Q: The target is a bacterial glycosyltransferase family 2 protein: MTFDHAAPTVRLSVVLPAFNEAENIPRAITAAVDALERLNISFEIIVVDDGSHDDTGTLAQAAQREDPRVRAVHHPRNRGYGAALKSGILSAGRADLLHRRGSAV

The starting binder is a nanobody, numbered sequentially along its chain: QVQLVQSGGGLVQAGGSLRLSCAASVRLDSNYVLGWYRQAPGKQRELVADIVGYGRTYYADSGKGRFTISRDNAKNTVYLQMNRLKPEDTAVYYCHARVRFSPGSEAWGQGTQVTVSS

Predicted structure:
Amino acid sequence: MTFDHAAPTVRLSVVLPAFNEAENIPRAITAAVDALERLNISFEIIVVDDGSHDDTGTLAQAAQREDPRVRAVHHPRNRGYGAALKSGILSAGRADLLHRRGSAV
Amino acid sequence: QVQLVQSGGGLVQAGGSLRLSCAASVRLDSNYVLGWYRQAPGKQRELVADIVGYGRTYYADSGKGRFTISRDNAKNTVYLQMNRLKPEDTAVYYCHARVRFSPGSEAWGQGTQVTVSS
Repeated sequence: MTFDHAAPTVRLSVVLPAFNEAENIPRAITAAVDALERLNISFEIIVVDDGSHDDTGTLAQAAQREDPRVRAVHHPRNRGYGAALKSGILSAGRADLLHRRGSAV
Repeated sequence: QVQLVQSGGGLVQAGGSLRLSCAASVRLDSNYVLGWYRQAPGKQRELVADIVGYGRTYYADSGKGRFTISRDNAKNTVYLQMNRLKPEDTAVYYCHARVRFSPGSEAWGQGTQVTVSS
């Protein structure tokens, strides 16, 4: 599998915080991708593994390898839903910065 | 637990066509990546085509433009239409299914021989 790793402008970032969600994370990512593909816009999905003890983090990394629109962010320990959400939003800030510069036309 | 039962295949002359079928034991939805692989004698098994989500497809260069993967969700069946067959397409063809974003969750069909005579 060959990817073009050029960093396209992303119109929408979706943050998925996860803690010990190994059984659910594949379906959650699938649902997000399916919904966003229907919008026919460029997007990314940011999975924030909030220090999981199960396979959540490993699955998030595998998803990133499987679909370049998926990115994984890992906390070294559980910091809670709000911190995980903030981490995902801050990771999306580069897409927001690129989007805002493009929008300022 | 996904069981895949293949049909189709056989002997065909170069330039001919074949359609491979693969019936699944579970409801096929967007959670599955469905595909076809092939393995020629002395070679590694290689991806031929796959289909995911709402029908997004990928084709390996060896069959691009000649092969079409499709799915019939009502019949829980995935197909590989192979046109303009070449002797180099001779191989055992395998149906494959896995859950998206879950790499340890795959199943294989039993394999079917495709032989293309020159």

How does it sit?

A: Every structure here, and every gain, loss or lack of change, is a computed estimate rather than a measurement. The nanobody lies against a mostly helical patch. In its CDR3 loop, Phe101 nestles among target Pro26, Ile29, Thr30, Ala63, Glu66 and Asp67. Binder Arg56, Arg98 and Arg100 form salt bridges with target Glu37, Glu66 and Asp34, respectively.

Q: What do the binder swaps S30T, Y54K, R56Q and F101I do?

A: Ser30 hydrogen-bonds to target Asp34 and Tyr54 rests against it, while Arg56 and Phe101 make the contacts just described. The round is computed to be strongly unfavorable. No reliable pose emerges; losing both a ring and a salt bridge may be responsible.

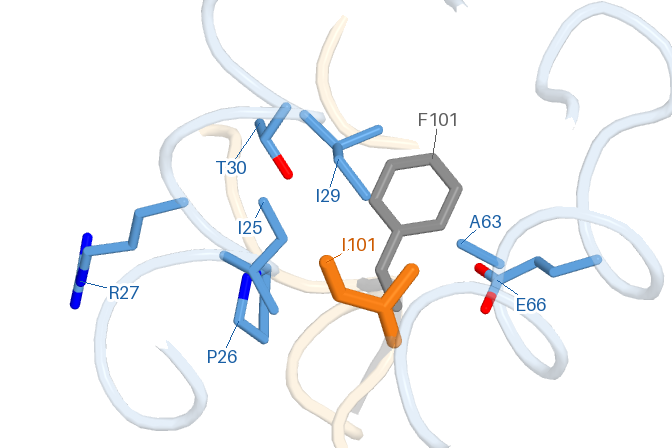
F101I near target Pro26, Ile29 and Ala63, with the old side chain gray, the new one orange and target residues blue. Throughout, dashed lines are the polar contacts of just the one model drawn; the text counts only contacts that most of the models share.

Q: What about Y58N and G104S?

A: Neither Tyr58 nor Gly104 touches the target consistently. The pair is predicted to improve binding, and this design becomes the parent for further swaps. The new residues make no lasting contact either, so contacts don't explain the gain.

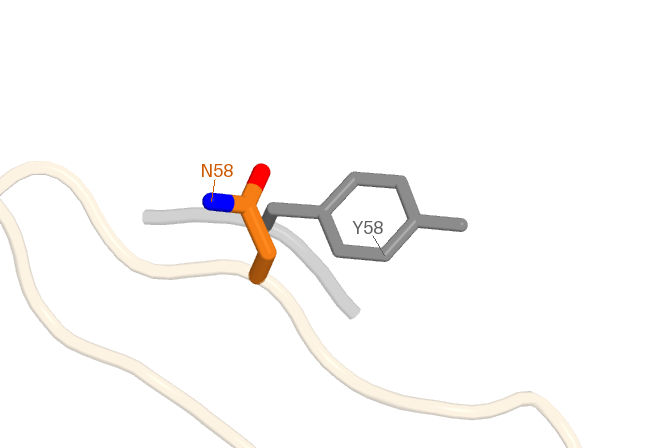
Y58N, with no target residue close enough to be drawn.

Q: And Y54V, R98H, R100Y and S102R?

A: In this parent, Tyr54 also hydrogen-bonds to target Arg38. Arg98 and Arg100 pair with target Glu66 and Asp34, and Ser102 leans on target Pro26. Predicted binding is greatly impaired. The binder has no dependable placement, plausibly because two salt bridges go at once.

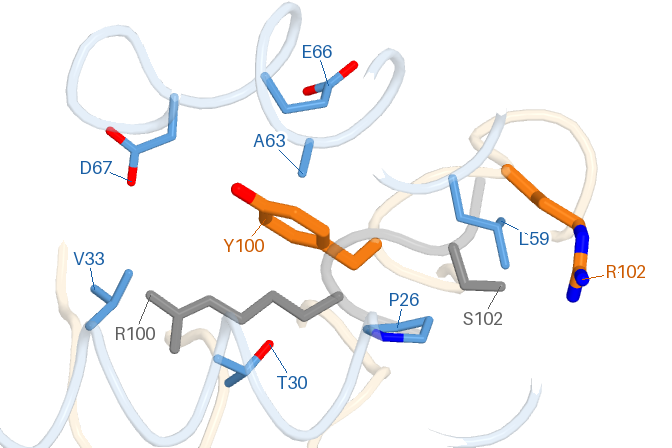
R100Y and S102R near target Pro26, Thr30, Val33 and Leu59.

Q: How do Y54I and E106D fare?

A: Tyr54 meets target Asp34 and Arg38, while Glu106 has no regular partner. The computed effect is about neutral, so the parent stays. Ile54 lies against both target residues, suggesting that nonpolar contact can stand in for the tyrosine's hydrogen bond. Binder Pro103 also reaches target Leu59.

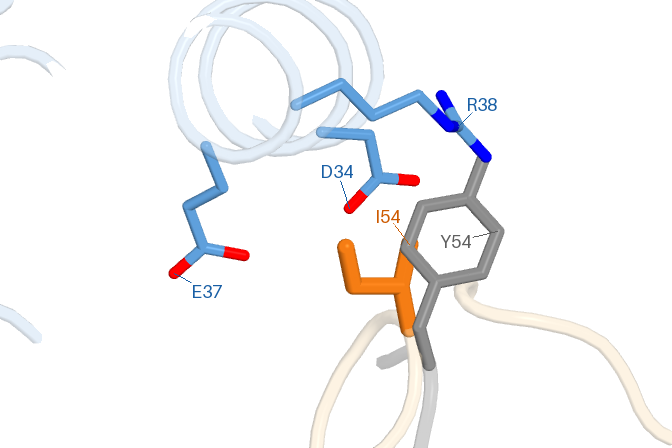
Y54I beside target Asp34, Glu37 and Arg38.

Q: What happens with L28I, Y54D and R98W?

A: Leu28 has no stable contact, Tyr54 sits on target Asp34, and Arg98 bridges to target Glu66. These swaps are predicted to impair binding severely. The pose is uncertain, but adding an acid and removing a base probably suits this acidic surface poorly.

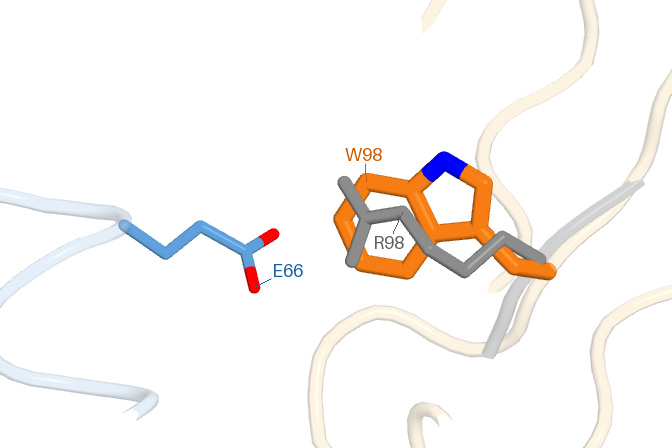
R98W beside target Glu66.

Q: And D29S, S30D, R56S and S105D?

A: Asp29 forms a salt bridge with target Arg27, and Ser30 bonds to target Asp34. Arg56 here lies near the like-charged target Arg69, and Ser105 has no partner. The set is computed to be unfavorable. None of the replacements holds a contact, so the lost polar links and extra negative charge are likely costs.

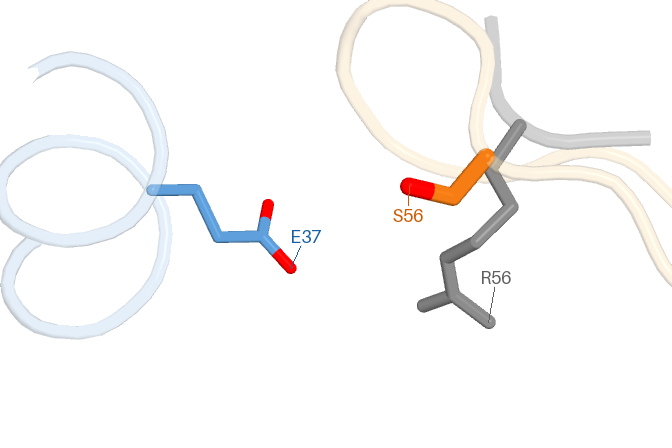
R56S near target Glu37.

Q: What comes of Y54N, F101L, S102W and P103Y?

A: Tyr54 contacts target Asp34 and Arg38, and Phe101 fills its niche, which now includes target Val33. Ser102 and Pro103 rest on target Pro26 and Ala62. The prediction is highly unfavorable. No pose is trustworthy; reshaping three consecutive residues, including a rigid proline, may spoil the loop's fit.

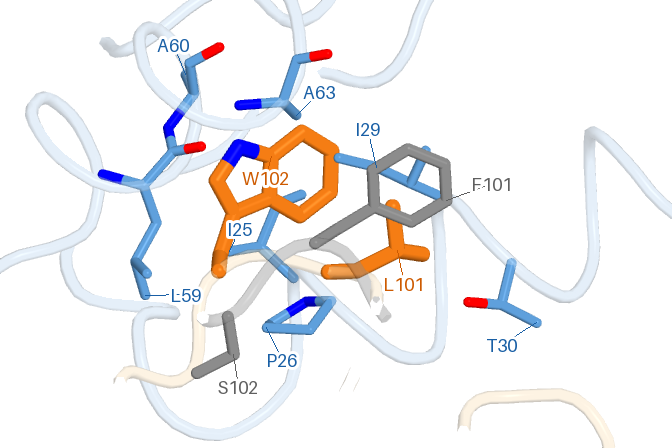
F101L and S102W near target Pro26, Ile29, Leu59 and Ala63.

Q: What about Y54R with R100L?

A: Both old residues engage target Asp34, Tyr54 by packing and Arg100 by charge. Binding is predicted to be badly impaired. The binder finds no convincing position. Leucine cannot keep the salt bridge, and arginine at 54 apparently doesn't compensate.

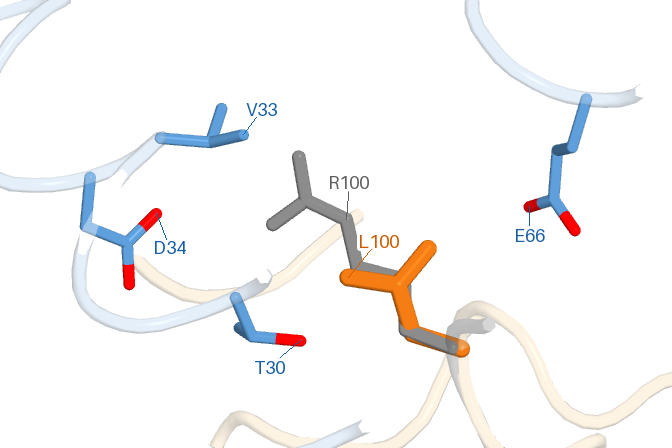
R100L near target Thr30, Val33, Asp34 and Glu66.

Q: And N31K, R100D and F101I?

A: Asn31 touches target Arg27 and Thr30, Arg100 pairs with target Asp34, and Phe101 sits between the helices. This round is computed to be very unfavorable. Its contacts can't be assigned, but lysine near target Arg27 and aspartate near target Asp34 could both be repelled.

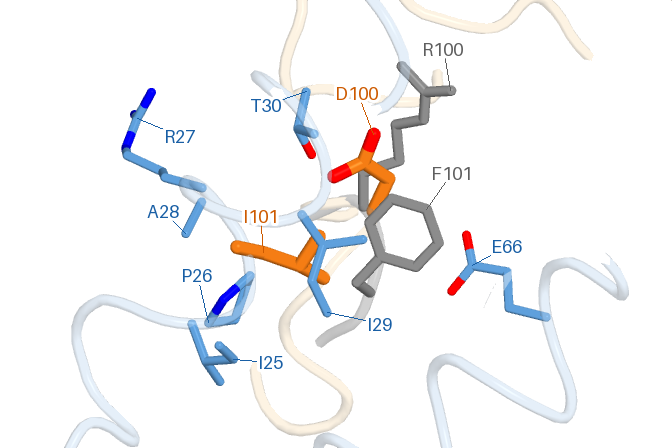
F101I and R100D near target Pro26, Ile29, Thr30 and Glu66.

Q: How about Y54D, V99I, S102Y and S104D?

A: Tyr54 meets target Asp34 and Arg38, and Ser102 meets target Pro26; Val99 and Ser104 lack steady partners. A large impairment of binding is predicted. Tyr102 spans target Pro26 and Leu59, but Asp54 lands near target Glu37, and binder Ser30 loses its hydrogen bond. Repulsion between the acids is a likely cause.

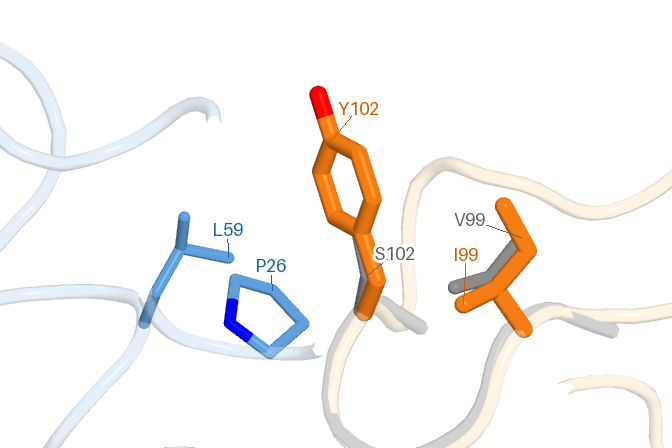
S102Y and V99I, with target Pro26 and Leu59.

Q: What do Y54I, S102Y, S105T and E106D give?

A: Tyr54 and Ser102 start from those same contacts, with Ser105 and Glu106 unengaged. The combination is computed to be favorable and becomes the parent. Ile54 lies against target Asp34, Glu37 and Arg38, and Tyr102 covers target Pro26 and Leu59. Since Y54I with E106D is neutral, the ring's added nonpolar contact may be what helps, though S105T, which gains no contact, can't be excluded.

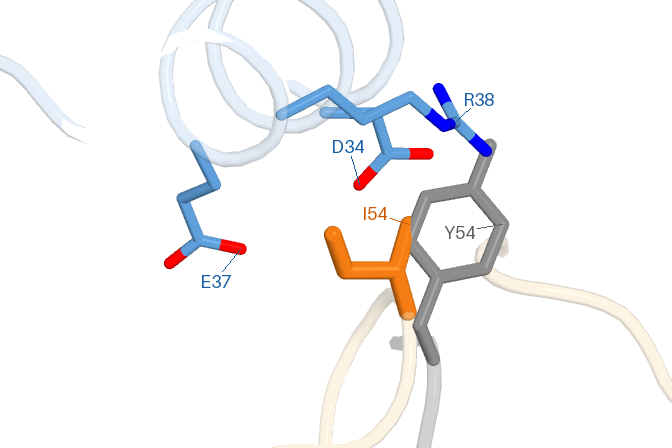
Y54I among target Asp34, Glu37 and Arg38.

Q: And R56K, R100Y, F101L and P103G?

A: Both arginines lie near target Arg69, with Arg100 bridging to target Asp34. Phe101 occupies its niche, and Pro103 touches target Ala62. The swaps are predicted to impair binding. The binder shifts to a different pose, where Leu101 meets target Leu16, Glu21, Asn24, Ile25 and Ala28. Tyr100 also touches that alanine, the backbones of Leu101 and Gly103 bond to target Phe19, and Lys56 is free. The old loop residues probably help specify the original site.

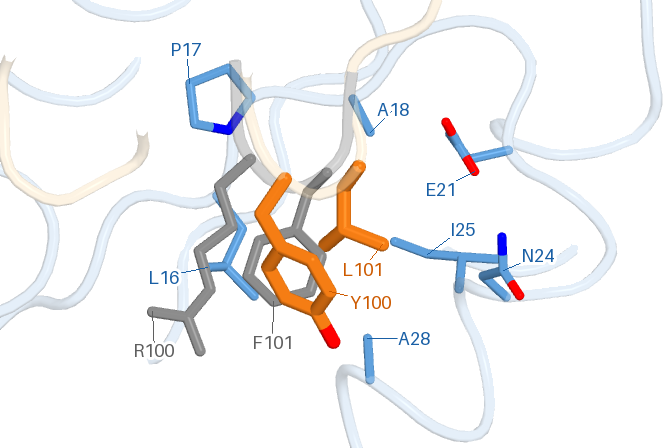
F101L and R100Y near target Leu16, Glu21, Asn24, Ile25 and Ala28.

Q: What about I54D, R98W and Y102D?

A: Ile54 rests on target Asp34, Glu37 and Arg38, Arg98 pairs with target Glu66, and Tyr102 covers target Pro26 and Leu59. The computed result is strongly unfavorable. No clear pose forms, perhaps because one new carboxylate would face acids and the other a nonpolar patch, while a salt bridge disappears.

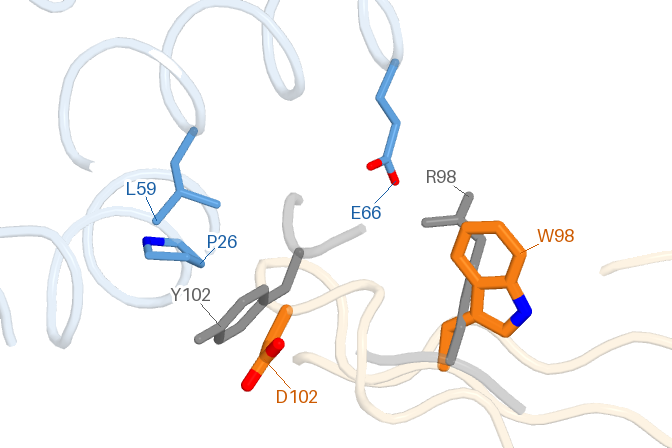
Y102D and R98W near target Pro26, Leu59 and Glu66.

Q: How do V52R, V99I and Y102R fare?

A: Neither valine keeps a target contact, while Tyr102 lies on target Pro26 and Leu59. Binding is predicted to improve, making this the parent. Arg102 retains both contacts and hydrogen-bonds to the backbone of target Ala22. Arg52 only grazes target Glu66, and Ile99 has no partner. Arginine's long stem and polar tip may suit position 102, and added positive charge may help, but no swap is isolated.

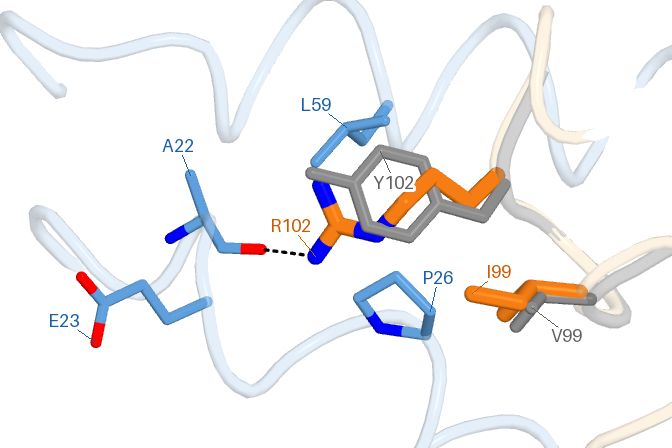
Y102R and V99I, with target Ala22, Glu23, Pro26 and Leu59.

Q: And N31S, F101A and R102H?

A: Asn31 touches target Arg27, Phe101 fills its niche, and Arg102 makes the contacts just described. The set is computed to be highly unfavorable. The binder can't be placed reliably. Alanine would leave the niche largely empty, and histidine may fall short of target Ala22.

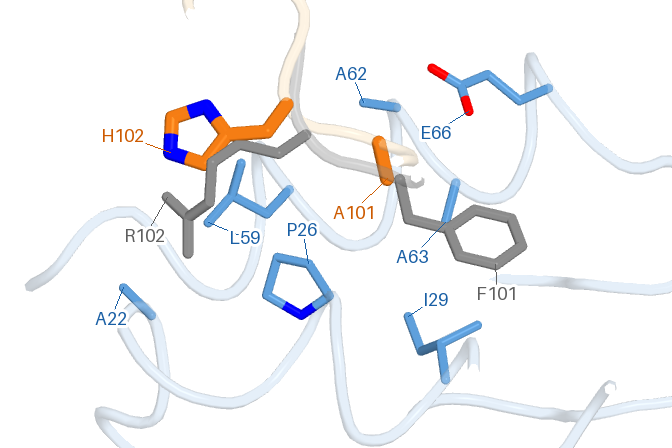
F101A and R102H near target Ala22, Pro26, Ile29, Leu59 and Ala63.

Q: What happens with S30N and R100N?

A: Ser30 hydrogen-bonds to target Asp34, and Arg100 forms a salt bridge with it. The pair is predicted to impair binding. Asn30 keeps the hydrogen bond, while Asn100 bonds to target Thr30 instead. Binder Arg52 gains a salt bridge to target Glu66, but Phe101 loses its backbone hydrogen bond there. Losing the charge pair at 100 seems the likeliest cost.

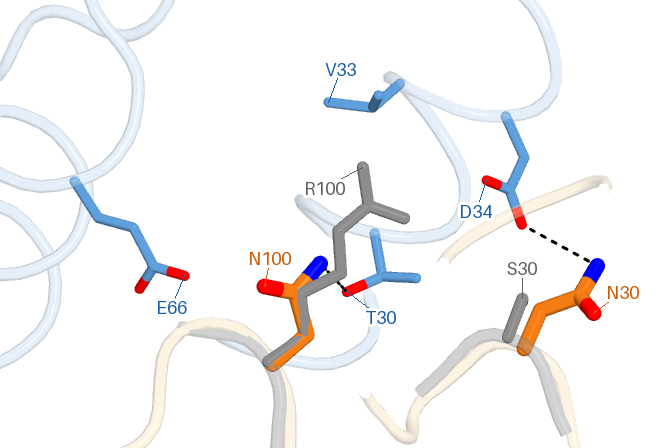
R100N and S30N near target Thr30, Val33, Asp34 and Glu66.

Q: Which design is best overall?

A: The parent carrying V52R, Y54I, Y58N, V99I, S102R, G104S, S105T and E106D, whose predicted binding is greatly improved over the start. Its sequence is: QVQLVQSGGGLVQAGGSLRLSCAASVRLDSNYVLGWYRQAPGKQRELVADIRGIGRTNYADSGKGRFTISRDNAKNTVYLQMNRLKPEDTAVYYCHARIRFRPSTDAWGQGTQVTVSS

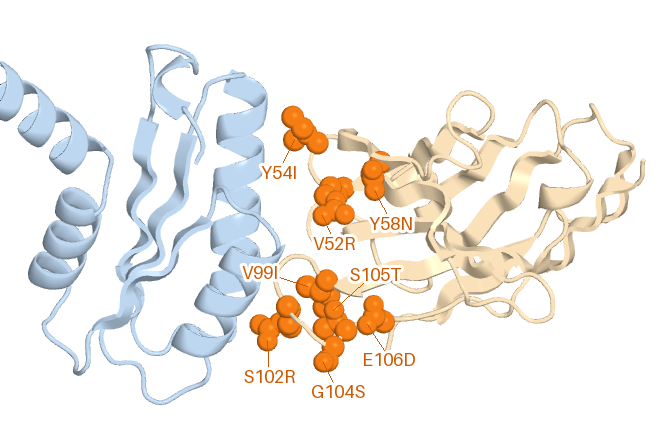
The final complex, with the target pale blue, the binder pale orange and side chains that differ from the start as orange spheres.

Q: So what does this target want from a binder?

A: The predictions favor phenylalanine at binder position 101, between the target's helices, with Arg98 and Arg100 pairing with target Glu66 and Asp34. At 102 they favor a long side chain, tyrosine or arginine, across target Pro26 and Leu59, and at 54 an uncharged one, isoleucine or tyrosine. Binder Ser30, Asn31, Arg56 and Pro103 complete the modelled interface. They disfavor new acids facing this site, smaller residues at 101, and removal of the bridging arginines. Because swaps always come in groups, each single-position preference remains an inference.